# Side-chain replacements in a nanobody against Avibacterium FtsZ

The target was the cell division protein FtsZ from Avibacterium: MNDTLLISVLGIGTYGTKALHMIMDKMQKNDQDDMFITAPNSNEFAFYAIDNDKDVLNSSNAQDSLLLSDELNQESLADQQVEEKLCQMVGDSDFVILVSAVGGNTSSMVIAAVAERLNAMKIPMAAVVVKPFDFEGQKRINNAEIAISKLEKLVTTLKVLNNNEVIAKTDNQPSKQLFAQADSELVEFVLSFSEKHFIA

The starting binder was a 119-residue nanobody: EVQLVESGGGLVQAGGSLRLSCAASGFTFSRSQMYWYRQAPGKQRVVVASISSRGYSIYSNSVKGRFTISRDNAKNTVYLQMNSLKPEDTAVYYCARRVRRSRSFTFHWGQGTQVTVSS

Predicted starting complex, target first:
């Protein structure tokens, strides 16, 4: 009766929403419900998007979404309606994976707040985040470091994809291809949870 | 087959208390989020409280501080302790379980138990 796990993937912000699409492209729908699998009898996935930009959410392939207030602050992120929707989406998940880029004010603030809520719900979770390149500016780098520091205290597993490291490993590649390599690493990290029994 | 059986409703004076129970069978209760809904006469069914499989509770604003949802996984039972009852709490109360793999929020419902609060 409980022979597979439900893994919910939360894409946060513009990049997180793009990441959902990339992951879903590697999966197939279960014929019997709305869940995604990589193979028969694999663990099952559900995909949700979170943003304060309605256009980003409307363009996403996510199965459901959480639209946040245009005014993001501690009070609006702690709103009861936000908590109710988040619990509705993922409250019965066996595991949650947060995916985002960090460095922007919105995504960095939102991923930390979502992780805090899931931790209060005692839902096991991982996060996969992509850091900005050094050339994107010190403000974005600082925001990313703050978000990563908060996530380290909240999630069980944190995978940080450092675009600067990808650059060093892939000499003479255009920047578009360097982003694609980080994207591929993110997708592969998430797909590793499709194996039955991956959590002992 | 899924069964949700509510009990504990009745007539009570304003300011009084009731405890509702919902006995569950036919699914893995310990992995399911459970809900209490209510439907007042002439109104739509609305959520009162929910409790996650891990014991995390959420309440509507109208009952927060007065009602407490709890669960006993060993007995496959969810409870609603209702204190400081008001006439506006008069409704049929339904235990519900969301179908785990349904995005449209399909629910399995109990038959309901009437709670009537007299002034």
């Amino acid at each position: 009766m409980n022979d597979t796990l439900l893994i919910s993937v939360l894409g946060i912000g513009t990049y997180g929403t793009k990441a959902l699409h990339m992951i879903m492209d590697k999966m197939q729908k279960n014929d019997q419900d709305d869940m995604f699998i990589t193979a028969p009898n694999s663990n099952e996935f559900a995909f949700y998007a979170i943003d304060n930009d309605k256009d980003v959410l409307n363009s996403s392939n996510a199965q459901d979404s959480l639209l946040l207030s245009d005014e993001l602050n501690q009070e609006s992120l702690a709103d009861q309606q936000v908590e109710e929707k988040l619990c509705q989406m993922v409250g019965d998940s066996d595991f949650v994976i947060l995916v985002s880029a960090v460095g922007g004010n919105t995504s960095s603030m939102v991923i930390a707040a979502v992780a805090e809520r899931l931790n209060a719900m005692k839902i096991p979770m991982a996060a996969v985040v992509v850091k900005p390149f050094d050339f994107e500016g010190q403000k974005r780098i600082n925001n990313a470091e703050i978000a990563i520091s908060k996530l380290e205290k909240l999630v069980t597993t944190l995978k940080v994809l450092n675009n600067n490291e990808v650059i060093a490993k892939t000499d003479n590649q255009p920047s578009k291809q360097l982003f694609a390599q980080a994207d591929s690493e993110l997708v592969e990290f998430v797909l590793s949870f499709s194996e039955k029994h991956f959590i002992a | 087959e899924v069964q949700l059986v509510e009990s504990g409703g009745g007539l009570v004076q304003a300011g009084g208390s009731l405890r509702l129970s919902c006995a569950a069978s036919g699914f893995t209760f310990s992995r399911s989020q459970m809900y209490w809904y209510r439907q007042a006469p002439g109104k739509q069914r609305v959520v009162v409280a929910s409790i996650s499989s891990r014991g995390y509770s959420i309440y509507s604003n109208s009952v927060k501080g007065r009602f407490t949802i709890s669960r006993d996984n060993a007995k496959n039972t969810v409870y609603l302790q209702m204190n400081s009852l008001k006439p506006e709490d008069t409704a049929v109360y339904y235990c519900a379980r969301r179908v785990r793999r349904s995005r449209s929020f399909t629910f399995h419902w109990g038959q309901g138990t009437q709670v009537t609060v007299s002034s």

Residues are numbered sequentially along each chain, not by an antibody scheme. All structures and binding outcomes here were computed, not measured.

The site combined helical target residues, including Q80, E83, C87, Q88 and M121, with loop residues such as D92, S93 and D94. The binder's CDR1 reached the two aspartates, while CDR2 lay across the helical surface and the loop at K122 and I123. CDR3 stretched from target Q88 to L6, M35 and Q63.

Round 1. I58K replaced a CDR2 isoleucine that rested against target E83, E84 and C87. After this change, the binder was predicted to bind far more loosely than the start, which remained the current lead. The variant could not be placed reliably on the target. Lysine might seem suited to two nearby glutamates, but this spot probably favored nonpolar contact with their carbon stems and the cysteine.

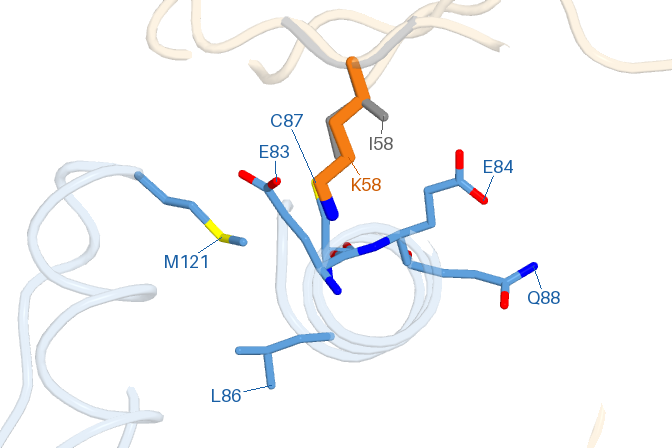
I58K laid onto the earlier pose, with the old side chain in gray, the new one in orange and target residues, including E83, E84 and C87, in blue. Only one of the repeated predictions is pictured each time, with dashes for its possible hydrogen bonds; the description keeps to bonds found in a majority of the models.

Round 2. F105R changed a CDR3 phenylalanine that lay against target Q88. The variant underperformed the current lead in the prediction and was dropped. Arginine kept the Q88 contact and added a hydrogen bond to it, but came close to target K85, where repulsion between positive charges may have outweighed the gain. Elsewhere, a hydrogen bond to target Q80 passed from binder K64 to N61.

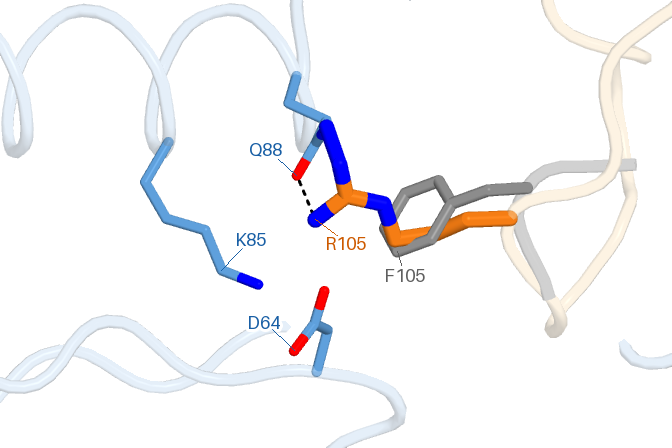
F105R beside target D64, K85 and Q88.

Round 3. Q33W replaced a CDR1 glutamine that touched target C87 and hydrogen-bonded through its backbone to D92. Checked in silico, it looked like a major downgrade and was set aside. No dependable binding arrangement emerged, perhaps because tryptophan's double ring was too large for the space.

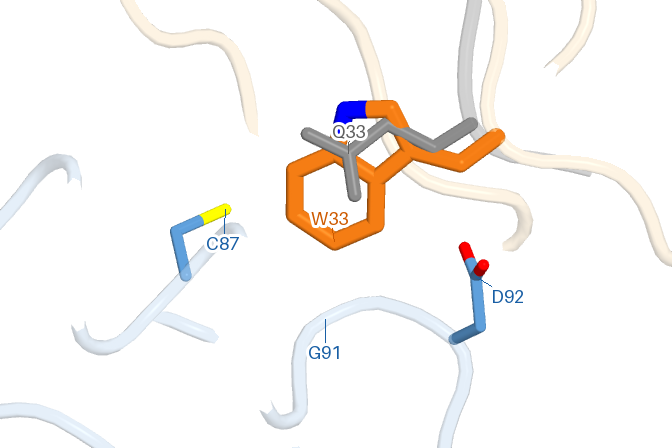
Q33W with target C87, G91 and D92.

Round 4. R54H changed a CDR2 arginine that hydrogen-bonded to the target backbone at S93 and K122 and leaned on K122 and I123. Predicted binding improved, and the variant became the current lead. Histidine kept those contacts and added target P124. Binder Q33 lost its bond to D92, but Q33, S52 and S53 all gained contact with target G91, the last through a backbone-to-backbone hydrogen bond. The shorter side chain plausibly let the loops settle closer.

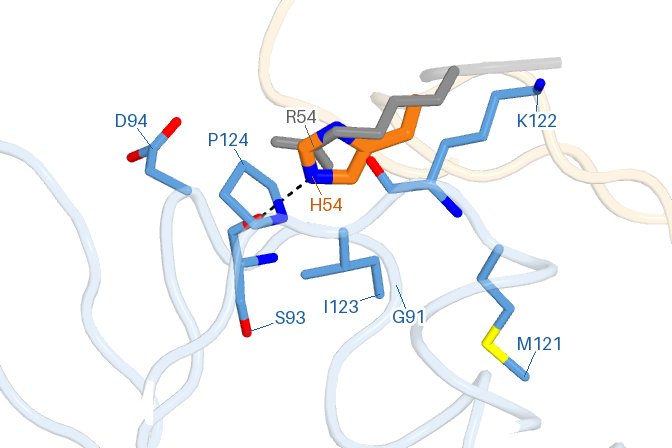
R54H among target G91, S93, K122, I123 and P124.

Round 5. Y56N replaced a CDR2 tyrosine that hydrogen-bonded to target E83 and lay across E83, A120 and M121. The variant was predicted to lose a great deal of affinity and was not kept. Asparagine touched M121 and bonded to its backbone, but lost E83 and A120, suggesting that the ring's reach mattered. In CDR3, R103 gained a salt bridge to target D34, while F105 lost contact with target D64.

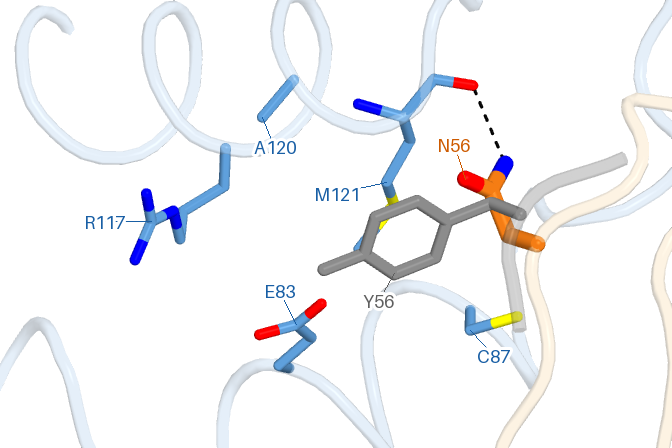
Y56N near target E83, A120 and M121.

Round 6. H54Y exchanged the histidine that bonded to the target backbone at S93 and K122 and touched K122 through P124. The replacement sharply lowered modelled affinity, so histidine stayed. Tyrosine still touched that stretch, but bonded to the backbone of target D94 instead. Its longer ring system probably could not reproduce histidine's hydrogen-bond geometry.

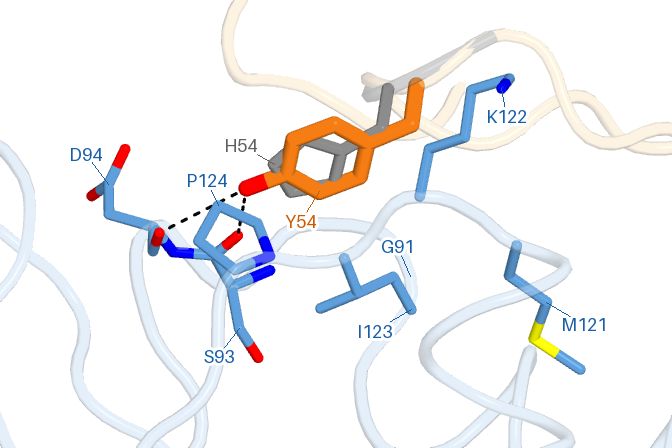
H54Y with target S93, D94, K122, I123 and P124.

Round 7. Y56V put valine in place of the tyrosine spanning target E83, A120 and M121. Afterward, the binder was expected to bind much more weakly, and the current lead stood. The model gave no trustworthy placement. Together with Y56N, this suggested that a small side chain, polar or not, could not stand in for the ring and its hydroxyl.

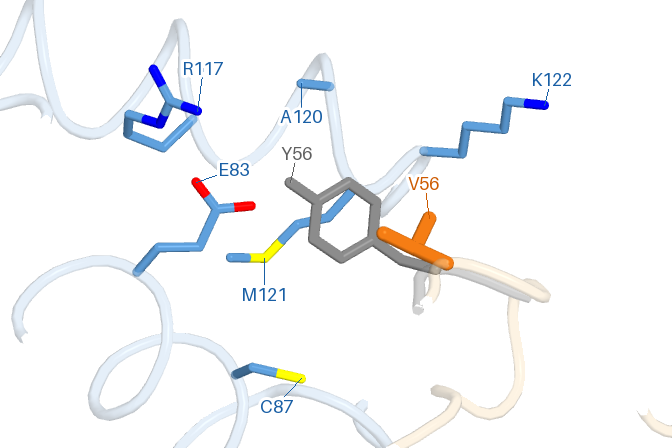
Y56V beside target E83, C87, A120 and M121.

Round 8. H54M replaced the histidine held against target S93 and the K122 to P124 loop. In the computed ranking, it fell far below the current lead and was discarded. Its contacts could not be assigned with confidence, but flexible methionine offers neither a rigid ring nor a side-chain hydrogen-bond donor, and both may have been missed.

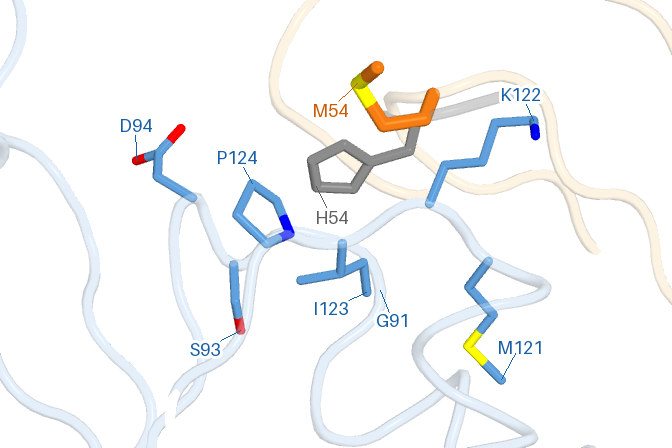
H54M among target S93, K122, I123 and P124.

Round 9. R31A trimmed a CDR1 arginine that formed a salt bridge with target D94 and hydrogen-bonded to the backbone of D3 and T4. In silico, this looked like a severe downgrade, and arginine was retained. No convincing complex was predicted. Alanine can make none of those side-chain interactions, so the change likely removed an anchor.

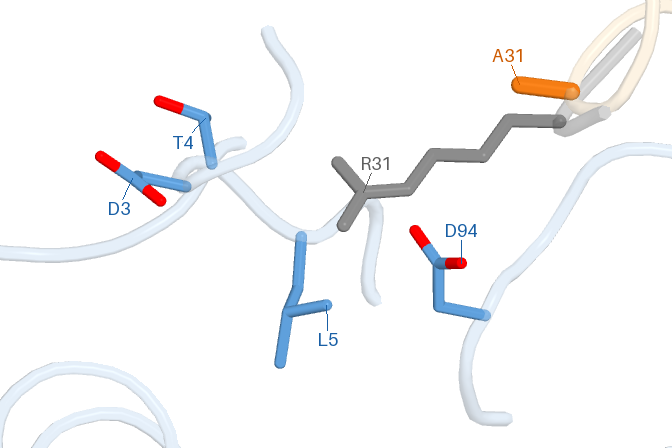
R31A with target D3, T4, L5 and D94.

Round 10. S104G removed a CDR3 serine side chain that only grazed target D34. Modelled binding improved, and the replacement joined R54H in the current lead. Glycine formed a backbone-to-backbone hydrogen bond with target Q63, while binder R100 gained contact with M35 and Y48, including a hydrogen bond to the latter. Binder H54 and F105 stopped resting against target K122 and D64, respectively. Glycine's backbone freedom may have let CDR3 adopt a better-fitting shape.

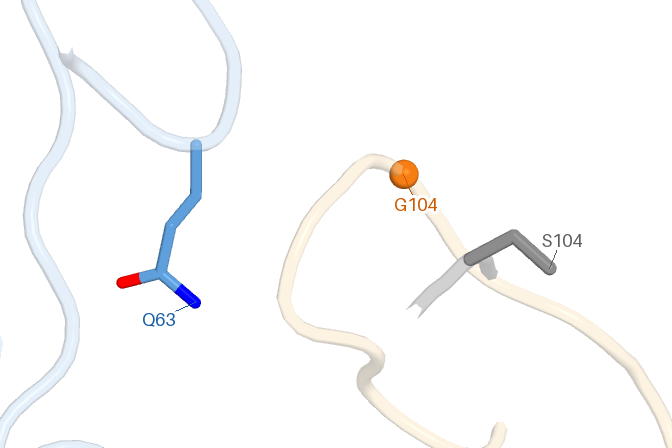
S104G near target Q63, with the old binder laid onto the new pose.

Round 11. R101Y changed a CDR3 arginine that, in the current lead, hydrogen-bonded through its backbone to target Q63. The variant was predicted to lose affinity and was left behind. Tyrosine only brushed Q63, binder R100 lost target Y48, and binder R98 no longer lay against Q88. Although binder F105 picked up D64 and M89, the loop's overall fit seemed to suffer.

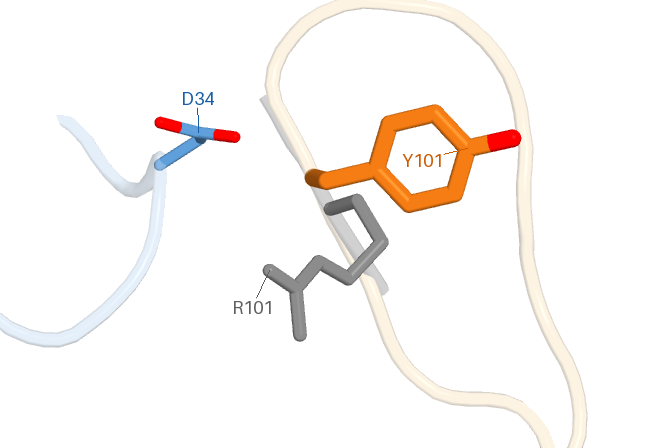
R101Y beside target D34.

Round 12. R98K replaced a CDR3 arginine that touched target Q88, bonded to its backbone and formed a salt bridge with D92. The change raised computed affinity and was carried into the current lead. Lysine preserved those interactions and added a hydrogen bond to the backbone of target M89, though binder Q33 lost one to the G91 backbone. The smaller charged tip probably fitted this polar spot more neatly.

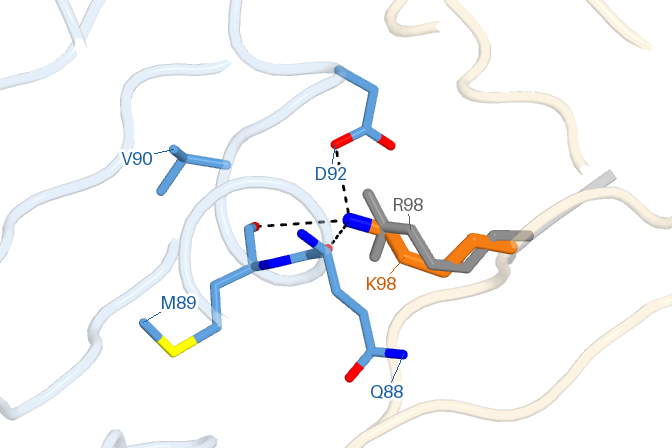
R98K with target Q88, M89, V90 and D92.

Round 13. H54L replaced the histidine, which by then bonded to the backbone of target S93 and touched I123. With leucine there, the binder was predicted to bind more loosely, so the current lead held. The I123 contact survived, but the hydrogen bond did not, which likely explained the drop. Leucine's compactness may be why it cost less than tyrosine or methionine had in an earlier lead.

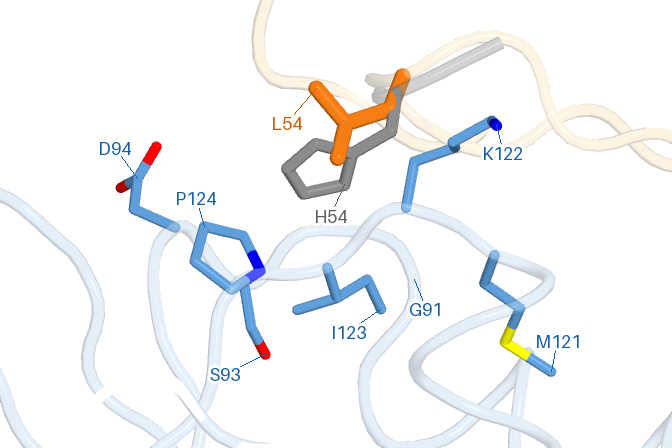
H54L near target S93, K122 and I123.

Round 14. Y59N changed a CDR2 tyrosine whose backbone hydrogen-bonded to target Q80. The variant roughly matched the current lead in the prediction and was not adopted. Asparagine made the same backbone bond, so the side chain apparently mattered little.

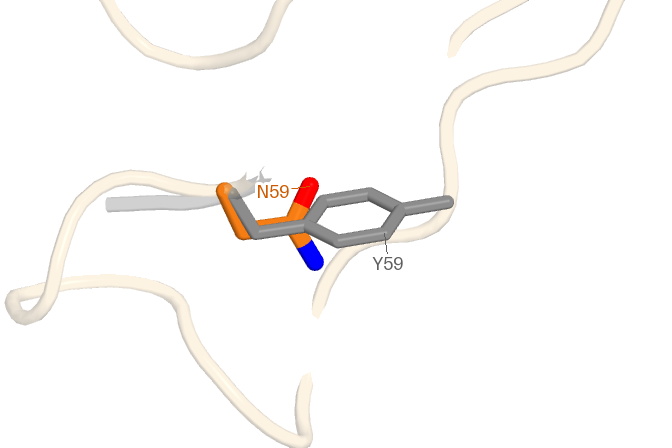
Y59N, with no target residue close enough to be drawn.

Round 15. I58N put a similarly sized polar residue in place of the isoleucine nestled against target E83, E84 and C87. Computationally, it looked like a large downgrade, and isoleucine stayed. Asparagine made only glancing contact with those residues. As with I58K, the likely cause was the loss of a snug nonpolar fit.

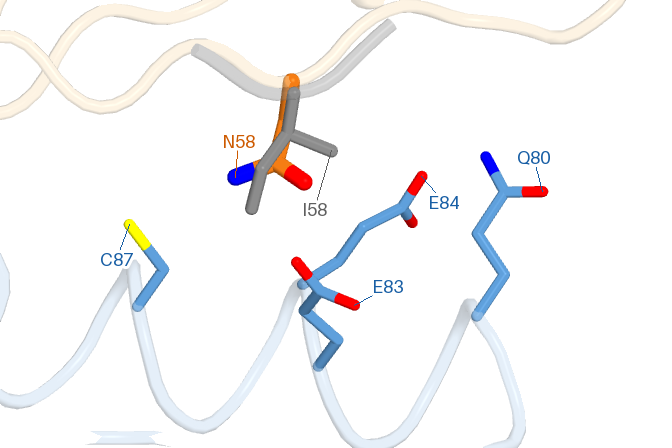
I58N beside target Q80, E83, E84 and C87.

The best design combined R54H, R98K and S104G, and was predicted to bind far better than the start: EVQLVESGGGLVQAGGSLRLSCAASGFTFSRSQMYWYRQAPGKQRVVVASISSHGYSIYSNSVKGRFTISRDNAKNTVYLQMNSLKPEDTAVYYCARKVRRSRGFTFHWGQGTQVTVSS

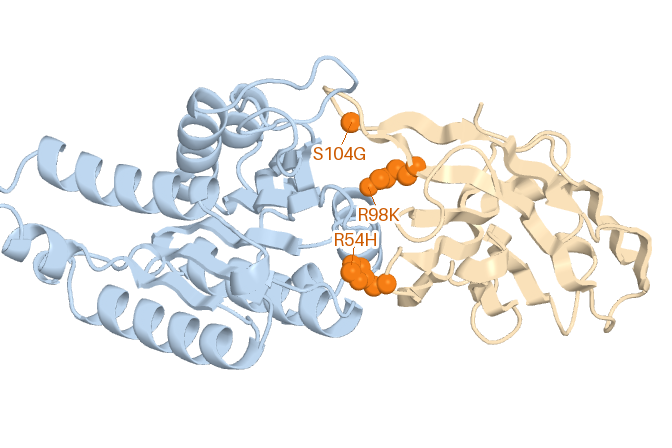
The final complex, with the target in pale blue, the binder in pale orange and the side chains that differ from the start as orange spheres.

On this target, the predictions favored a CDR2 with nonpolar isoleucine at 58, against target E83, E84 and C87, and tyrosine at 56, spanning E83 to M121. At binder position 54, they preferred a compact side chain able to bond to the target's S93 backbone, with histidine the best of those tried. The target's acidic loop suited positive partners: arginine at 31 for D94, and lysine at 98 for D92. In CDR3, the models favored glycine at 104, arginine over tyrosine at 101, and a loop shape that let R100 reach target Y48. Binder position 59, which made its contact through the backbone, tolerated asparagine.

The predictions argued against giving the binder polar or charged residues at 58, small ones at 56, tryptophan's bulk at 33, alanine at 31, side chains at 54 that give up the S93 bond, or a positive charge at 105 beside target K85.